Student: The target is an EthD family reductase from Bacteria.
Target sequence: MAKVIFVLHRRPELTAEQANEHWSSEGHLSRVGKLPGLVRFVQNHVLSAPGEPVCDGVGELYFESDEAMKRALGSPEMAAAVESAQGFLDMEKTGLVIVAEKTAIDRG
Starting binder, which serves as the template: MKEYEFILKSVSKISEDTKFFPYVGRPIDPKKKYLNGVVEVSKKGVTVYLQTAVPKRVKDEIIEAILENPEIREKYEAHGGKVEFVGPNQ

Predicted structure:
């Protein structure tokens, strides 16, 4: 199972609430849901706190394999998801990390 | 002046021989959309996963931009000076 993490930064003209509304929208989720080989999409919403948060959210995409992830990276479905994201994300500040997940401690 | 300014993002290493370099292309024309993609460097050479359909002249810009990275350039040269593009067609 392969994992891609993105660290979201919203477009400067949007409030956090507006960006979250777009990120959680049926339109965006339906596009992400069409990614080939996607087995799980987790949205981590930043909880309210004083000051400016490190980011606006963290998204996790789980793929069946490295091959499925690579197939998705260059797919028309990914192009559609990225186009949707441009509507509410700062594309320069938003980070993408491909990771090798290791469960170092598991207590259930 | 090129049509895009390219920004390579943080590298991701998933194995000893495979690294990924996400990028964006900031359009010089503010009416155009950002380009997005991921460069893979591996034993097979250099592959670019396009997440925006682009014409050949922009693919040439992408190649020029990513070769500024010495690690990408080294693999490119080691594999016959070629880049494989995978992604939506223009």
């Amino acid at each position: 199972m392969a994992k891609v993490i993105f660290v979201l930064h919203r477009r400067p003209e949007l409030t956090a609430e507006q960006a979250n509304e777009h990120w959680s929208s049926e339109g965006h989720l339906s596009r992400v849901g069409k990614l080939p080989g996607l087995v799980r999409f987790v949205q981590n919403h930043v909880l309210s706190a004083p000051g400016e948060p490190v980011c606006d959210g963290v998204g996790e995409l789980y793929f069946e394999s490295d091959e499925a992830m690579k197939r998705a990276l260059g797919s028309p479905e990914m192009a559609a998801a990225v186009e949707s994201a441009q509507g509410f994300l700062d594309m320069e500040k938003t980070g993408l990390v491909i990771v090798a997940e290791k469960t170092a401690i598991d207590r259930g | 002046m090129k049509e895009y300014e390219f920004i390579l993002k943080s590298v991701s290493k998933i194995s000893e021989d495979t690294k990924f370099f996400p990028y964006v292309g900031r359009p010089i024309d503010p009416k155009k959309k950002y380009l997005n993609g991921v460069v893979e460097v591996s034993k097979k050479g250099v592959t670019v996963y396009l997440q925006t359909a682009v014409p050949k002249r922009v693919k040439d810009e992408i190649i020029e931009a990513i070769l500024e990275n010495p690690e990408i350039r080294e693999k490119y040269e080691a594999h016959g000076g070629k880049v494989e593009f995978v992604g939506p067609n223009q």
All the structures here are modelled, and every effect on binding is a computed interface score, not a laboratory result. The first variant is V24E/R26I/L50A/G87A. What happens?

Tutor: It is strongly disfavored by the calculation. On the binder's third strand, V24 rests against target M91 and E92, and R26 forms a salt bridge with E92. In the variant, E24 lies against V82 and I26 against Q86, and the whole binder shifts. A likely cost is charge: a positive partner for E92 is gone and a negative side chain has arrived. L50 and G87 only graze the target near G74, but the four mutations can't be separated. The template stays as it was.

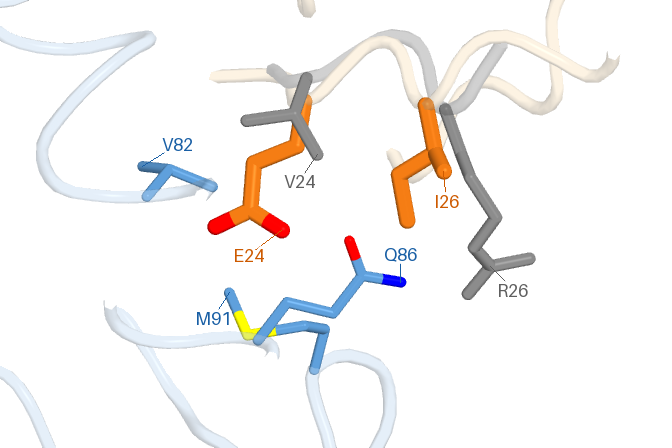
Close-up of V24E and R26I with target V82, Q86 and M91, the old binder laid onto the new pose; old side chains are gray, new ones orange and target residues blue. Each close-up shows one of several predicted models, with close polar atoms joined by dashes; the text follows the consensus of the predictions, so the two can differ.

Student: Next, from the same template, is I7R/P22Y/Y34F/E40Q. How does it fare?

Tutor: Predicted affinity decreases sharply. There are gains: R7 on the first strand forms a salt bridge with E92, and Y22 touches G95 as well as L96. But F34, in a loop, has no hydroxyl, so the side-chain hydrogen bond from Y34 to E92 disappears, though the backbone bond to Q86 remains. On strand 4, Q40 can't replace E40's salt bridge with K70. Those polar losses may outweigh the gains.

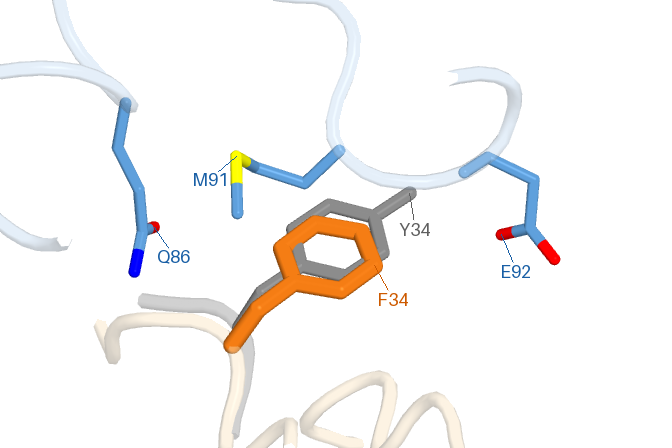
Close-up of Y34F with target Q86, M91 and E92.

Student: And K9Y/F20Y/Y34A/V86N?

Tutor: This one is predicted to be severely damaging, and the binder settles in a different position. K9, in a loop, had hydrogen-bonded through its side chain to the backbones of M91 and T94; Y9 touches V82 instead. Y20 keeps K70, L73 and I98 but gives up M69. A34 touches nothing steadily, and N86 loses a marginal brush with G74. Alanine's tiny side chain probably explains the gap at 34, but not necessarily the whole loss.

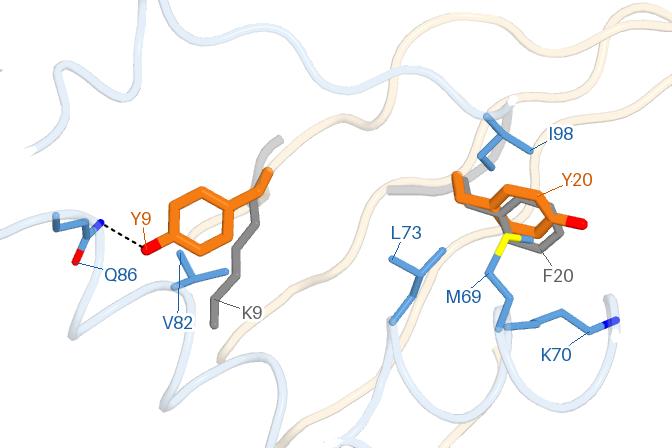
Close-up of F20Y and K9Y with target M69, K70, L73, V82, Q86 and I98, the old binder laid onto the new pose.

Student: What about Y34N/Y49W/L50F/P88Y?

Tutor: It is heavily disfavored by the calculation, and the model can't place this binder reliably, so the new contacts can't be read. In the template, Y34 touches M91 and E92 and hydrogen-bonds to E92 and Q86, while Y49 on strand 5 covers K70, L73 and G74. L50 and P88 sit at the margin. All four change at once, so no single culprit emerges.

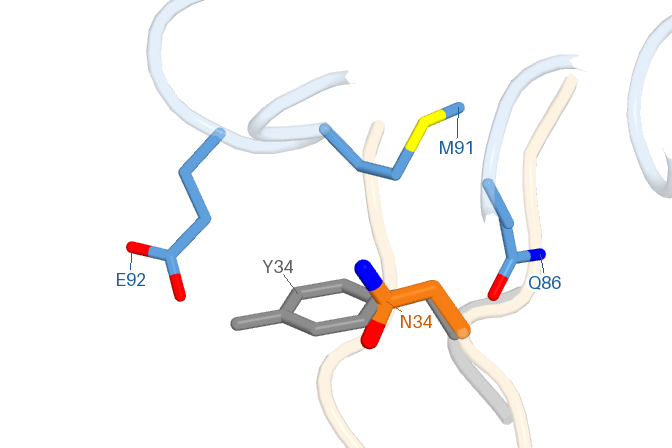
Close-up of Y34N with target Q86, M91 and E92, the variant laid onto the earlier design's pose.

Student: Then S12V/P22F/Y34H/Q51Y, still on the starting design?

Tutor: Predicted affinity falls a long way, even though some contacts grow. F22 reaches L73, L96 and I98, and Y51 keeps Q51's bond to the backbone of L73 while adding contact with L73 and A79. H34 still bonds to Q86 and E92 but leaves M91. On strand 2, V12 still touches I98, yet valine can't make the side-chain hydrogen bond that S12 gave to I98's backbone. That may contribute, as may the loss of I98 by I14 and F20.

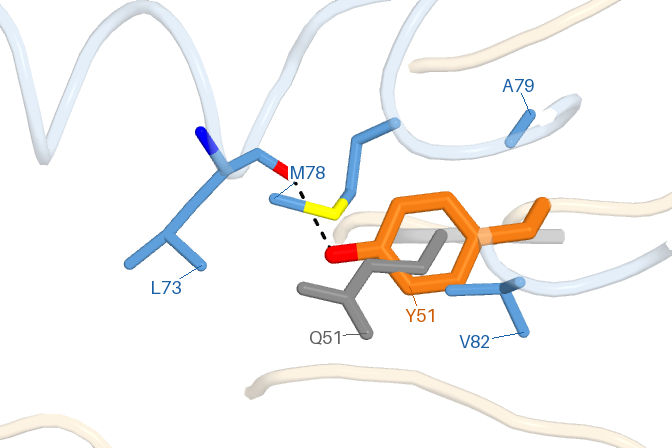
Close-up of Q51Y with target L73, M78, A79 and V82.

Student: Now N36M/Q51L. What does the calculation say?

Tutor: The pair is predicted to be advantageous, a plain improvement. On strand 4, N36 touches only V82, whereas M36 reaches V82 and M91. In the loop, L51 gives up Q51's hydrogen bond to the backbone of L73 but now touches L73 itself, along with M78 and V82. Nonpolar side chains probably suit this largely nonpolar patch better. Neither mutation is tested alone, so they share the credit, and both enter the template.

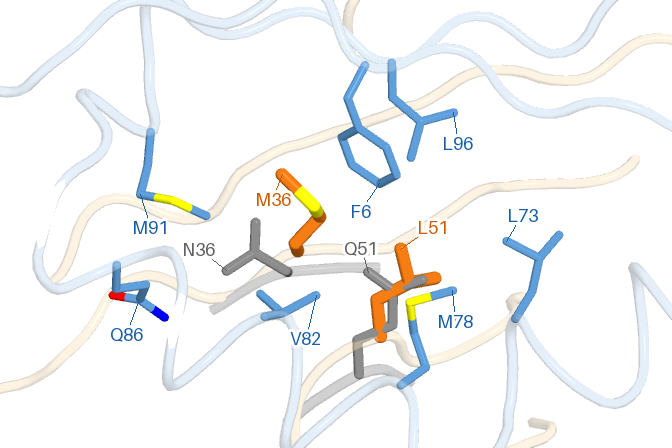
Close-up of Q51L and N36M with target F6, L73, M78, V82, Q86, M91 and L96.

Student: With M36 and L51 in place, what does I14V/V86H do?

Tutor: It is predicted to be tolerated, with essentially no change. V14, on strand 2, still rests on I98, and H86 still just grazes G74. K9 loses its hydrogen bond to the backbone of T94, at no visible cost. Valine is a slightly smaller nonpolar side chain than isoleucine, which may be why the swap passes quietly. The template doesn't change.

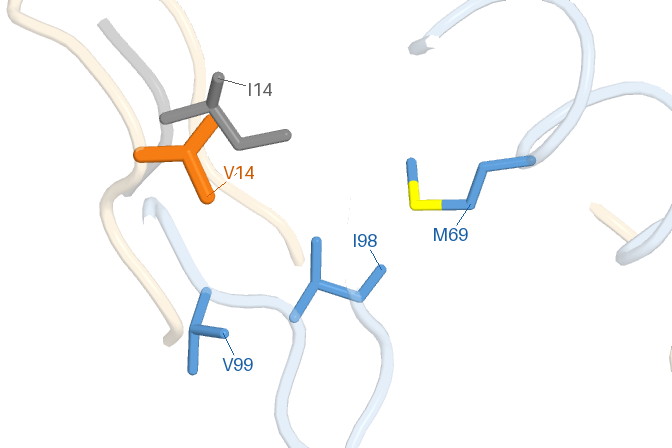
Close-up of I14V with target M69, I98 and V99.

Student: And V24Q/K33F/L51F/G87L?

Tutor: Strongly disfavored by the calculation. Q24 trades V24's contact with E92 for side-chain hydrogen bonds to the backbones of M91 and T94. F51 keeps L51's three neighbors and adds L96, and L87 still only skims G74. F33, in a loop, touches Q86 but can't form K33's salt bridge with E83. That lost charge pair is a plausible part of the cost, though I7 also lets go of E92.

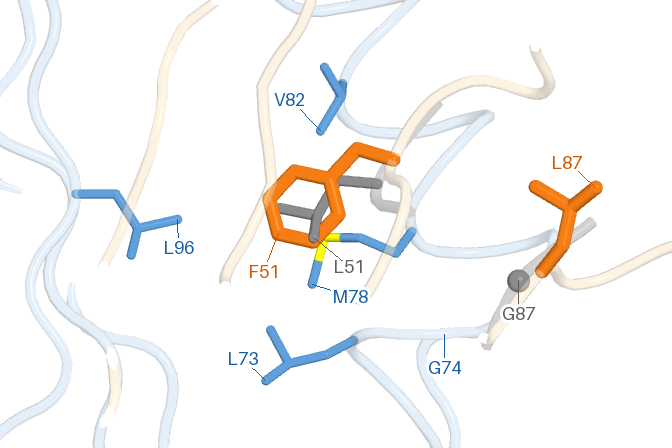
Close-up of L51F and G87L with target L73, G74, M78, V82 and L96.

Student: How about I14V/F20W?

Tutor: Predicted affinity is practically unchanged. V14 stays on I98. On strand 3, F20 touches only I98 in the current template, while W20 spreads over M69, K70, L73 and I98. The larger aromatic ring system gains neighbors without gaining rank, and the contacts don't explain why.

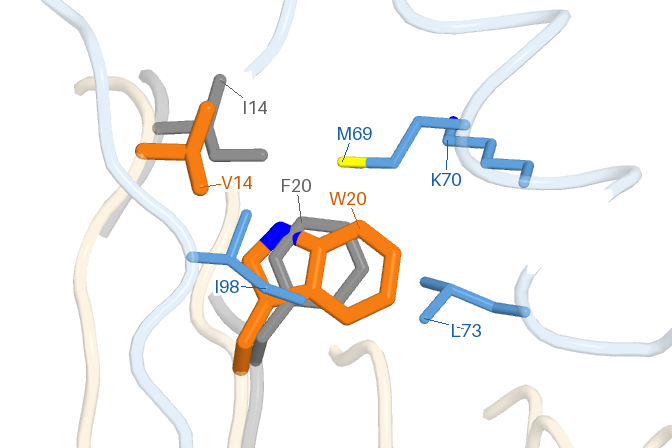
Close-up of F20W and I14V with target M69, K70, L73 and I98.

Student: K9D/R26W/V38Y/L51I comes next. Does it hold up?

Tutor: No, it is predicted to be badly damaging, and the modelled complex is too uncertain to show where the new side chains go. The template has K9 bonded to the backbones of E92 and T94, R26 paired with E92, V38 on L96, and L51 among L73, M78 and V82. Removing two positive charges near E92 is a plausible cost, but the four mutations are entangled.

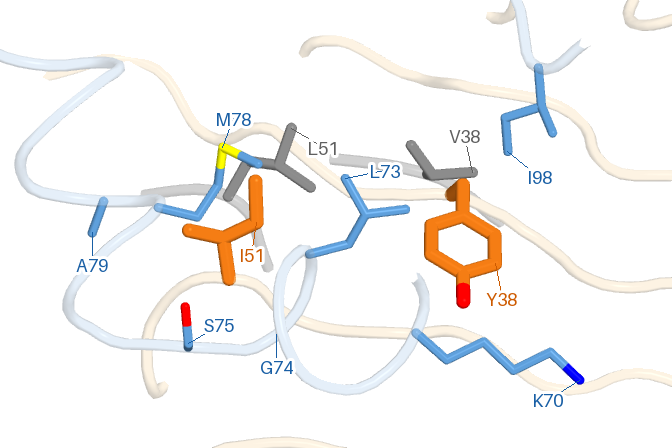
Close-up of L51I and V38Y with target K70, L73, G74, S75, M78, A79 and I98.

Student: What of I7P/P22I/L50Q/G87A?

Tutor: It is disfavored by the calculation, clearly but less severely than the last one. I22 holds on to L96, and Q50 and A87 remain marginal, as L50 and G87 were. P7 only grazes E92, where I7 had a firm contact. Elsewhere V24 leaves E92 and M36 leaves V82, while V38 gains L73 and P88 gains A79. The weakened contacts around E92 may matter most.

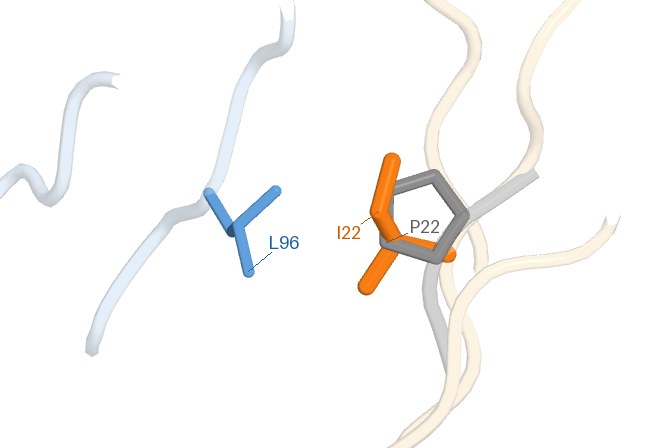
Close-up of P22I with target L96.

Student: And I7V/Y49W/L51P/T52S?

Tutor: Predicted affinity decreases greatly. V7 no longer touches E92. W49 lies on K70 and R71, losing Y49's contact with L73. P51 meets M78 and A79 but not L73 or V82, and S52 slips from V82 to a light touch on A79. The likeliest reason is thinner nonpolar contact with L73 and V82, although the variant can't say which mutation does most harm.

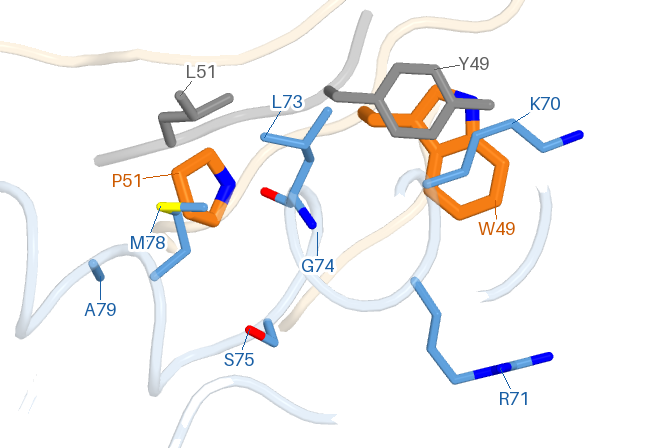
Close-up of L51P and Y49W with target K70, R71, L73, G74, S75, M78 and A79.

Student: Here is I14V/F20W/P22A/R57K. What changes?

Tutor: Very little; it is predicted to be tolerated. A22 no longer reaches L96, and V14 has no steady contact this time. R57, on the first helix, is away from the target both before and after. W20 again covers M69, K70, L73 and I98, which may offset what is lost. The template is kept.

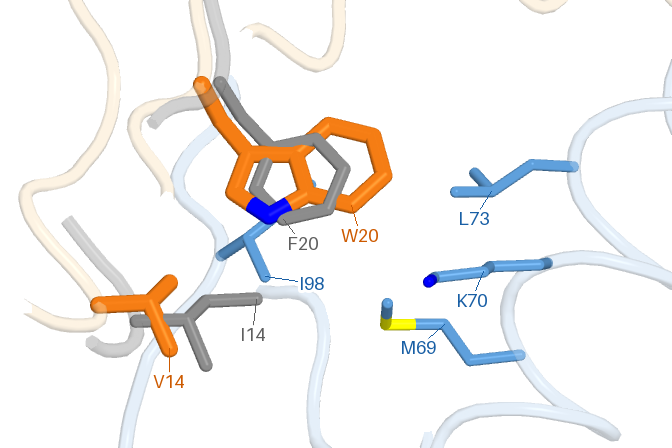
Close-up of F20W and I14V with target M69, K70, L73 and I98.

Student: What does K9G/I14V/T52S/A53Q do?

Tutor: It is favored by the calculation, another plain improvement, and all four mutations join the template. The contacts don't explain it well. G9 has no side chain to bond to the backbones of E92 and T94, S52 only grazes A79 and V82, and Q53 brushes A79 just as A53 did. V14 does add V99 to I98, but I14V brought no visible gain in three earlier combinations. The credit belongs to the group.

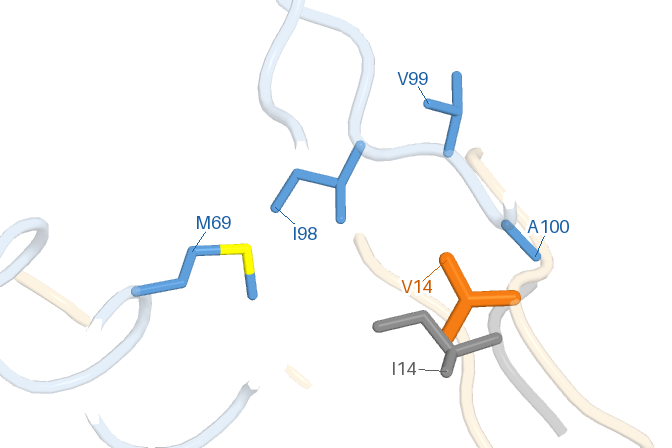
Close-up of I14V with target M69, I98, V99 and A100.

Student: On that updated template, what about G9K/F20W?

Tutor: The calculation sees no real difference. K9 regains a side-chain hydrogen bond to the backbone of E92, and W20 once more spreads across M69, K70, L73 and I98, while V38 leaves L96. The added contacts seem to buy nothing, so G9 and F20 stay.

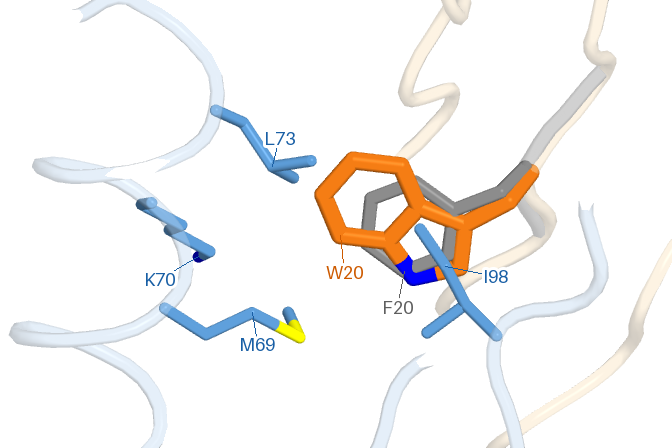
Close-up of F20W with target M69, K70, L73 and I98.

Student: K33L/S52P?

Tutor: Predicted to be very damaging. L33 still touches E83 and Q86, but an uncharged side chain can't keep K33's salt bridge with E83, a probable part of the cost. P52 merely grazes A79. Contacts also vanish elsewhere: V14 with V99, V24 with E92, and L51 with V82. Either mutation could be behind those.

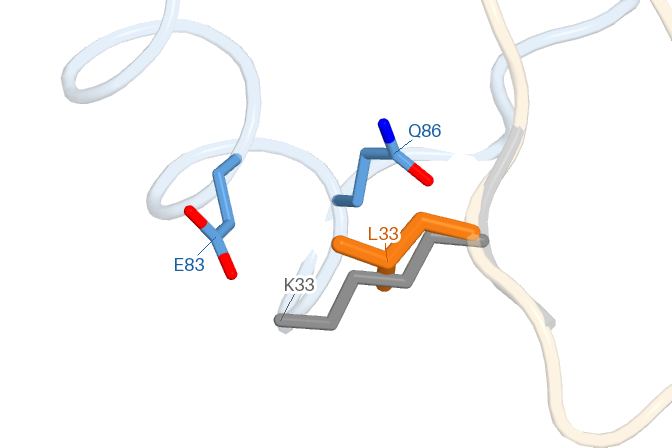
Close-up of K33L with target E83 and Q86.

Student: Then F20M/Y34R/S52F/V86L?

Tutor: Strongly disfavored, with no dependable placement of the binder, so the new contacts remain unknown. What is at stake is clearer: F20 on I98, and Y34 touching M91 and E92 while bonding to E92 and Q86. S52 and V86 are marginal. Losing the aromatic ring at 34 is one plausible factor among four.

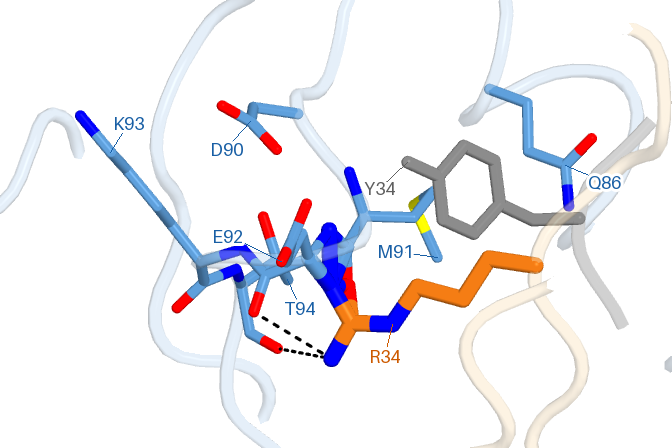
Close-up of Y34R with target Q86, D90, M91, E92, K93 and T94.

Student: And V24L/R26Y/L51Y/P88G?

Tutor: Predicted affinity drops steeply, and again the model finds no trustworthy arrangement. The template has V24 on E92, R26 in its salt bridge with E92, L51 on L73, M78 and V82, and P88 on P76. Tyrosine carries no positive charge to replace R26's, a likely but unisolated cost.

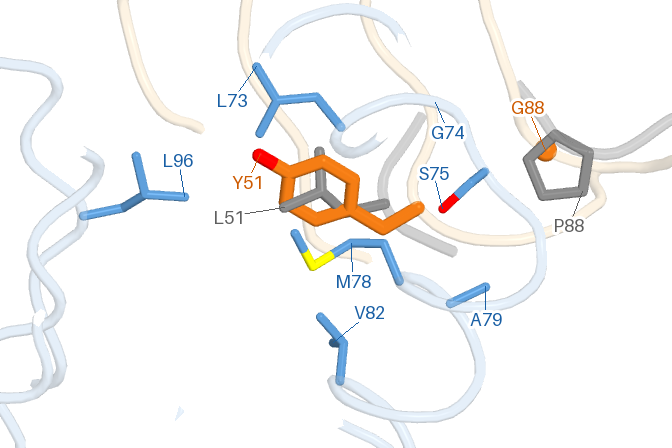
Close-up of L51Y and P88G with target L73, G74, S75, M78, A79, V82 and L96, the variant laid onto the earlier design's pose.

Student: So which design ends up best?

Tutor: The template from K9G/I14V/T52S/A53Q, which also carries N36M/Q51L. Its predicted affinity is plainly higher than the starting design's.
Best design: MKEYEFILGSVSKVSEDTKFFPYVGRPIDPKKKYLMGVVEVSKKGVTVYLLSQVPKRVKDEIIEAILENPEIREKYEAHGGKVEFVGPNQ

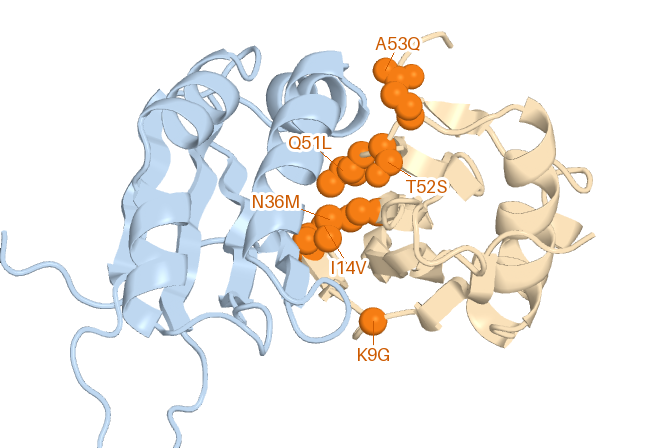
The whole complex, target in pale blue and binder in pale orange, with side chains that differ from the start shown as orange spheres.

Student: What, then, does this target want from a binder?

Tutor: The predictions favor nonpolar side chains over L73, M78, V82 and M91: leucine at 51 and methionine at 36. Being nonpolar or large isn't enough at 51, since phenylalanine, isoleucine, tyrosine and proline all appear in variants that lose heavily. Y49 covers K70 and L73, and both variants with tryptophan there fare badly.

Around that patch, the predictions favor matched charges: R26 with E92, K33 with E83, and E40 with K70. Every variant that removes one of these is strongly disfavored, though always alongside other mutations. Y34 looks equally worth keeping, as five different replacements all sit in heavy losers. The same caution covers I7 and V24 beside E92, and S12, which bonds to the backbone of I98.

Other positions are more forgiving. Valine serves at 14, tryptophan matches phenylalanine at 20, and alanine is tolerated at 22 in one combination. Position 9 accepts glycine or lysine, while tyrosine and aspartate there appear only in losing variants. What to avoid, then, is giving up the charged partners or Y34, or assuming that a bigger side chain with more contacts will raise predicted affinity. Few mutations are tested alone, so these are leanings, not rules.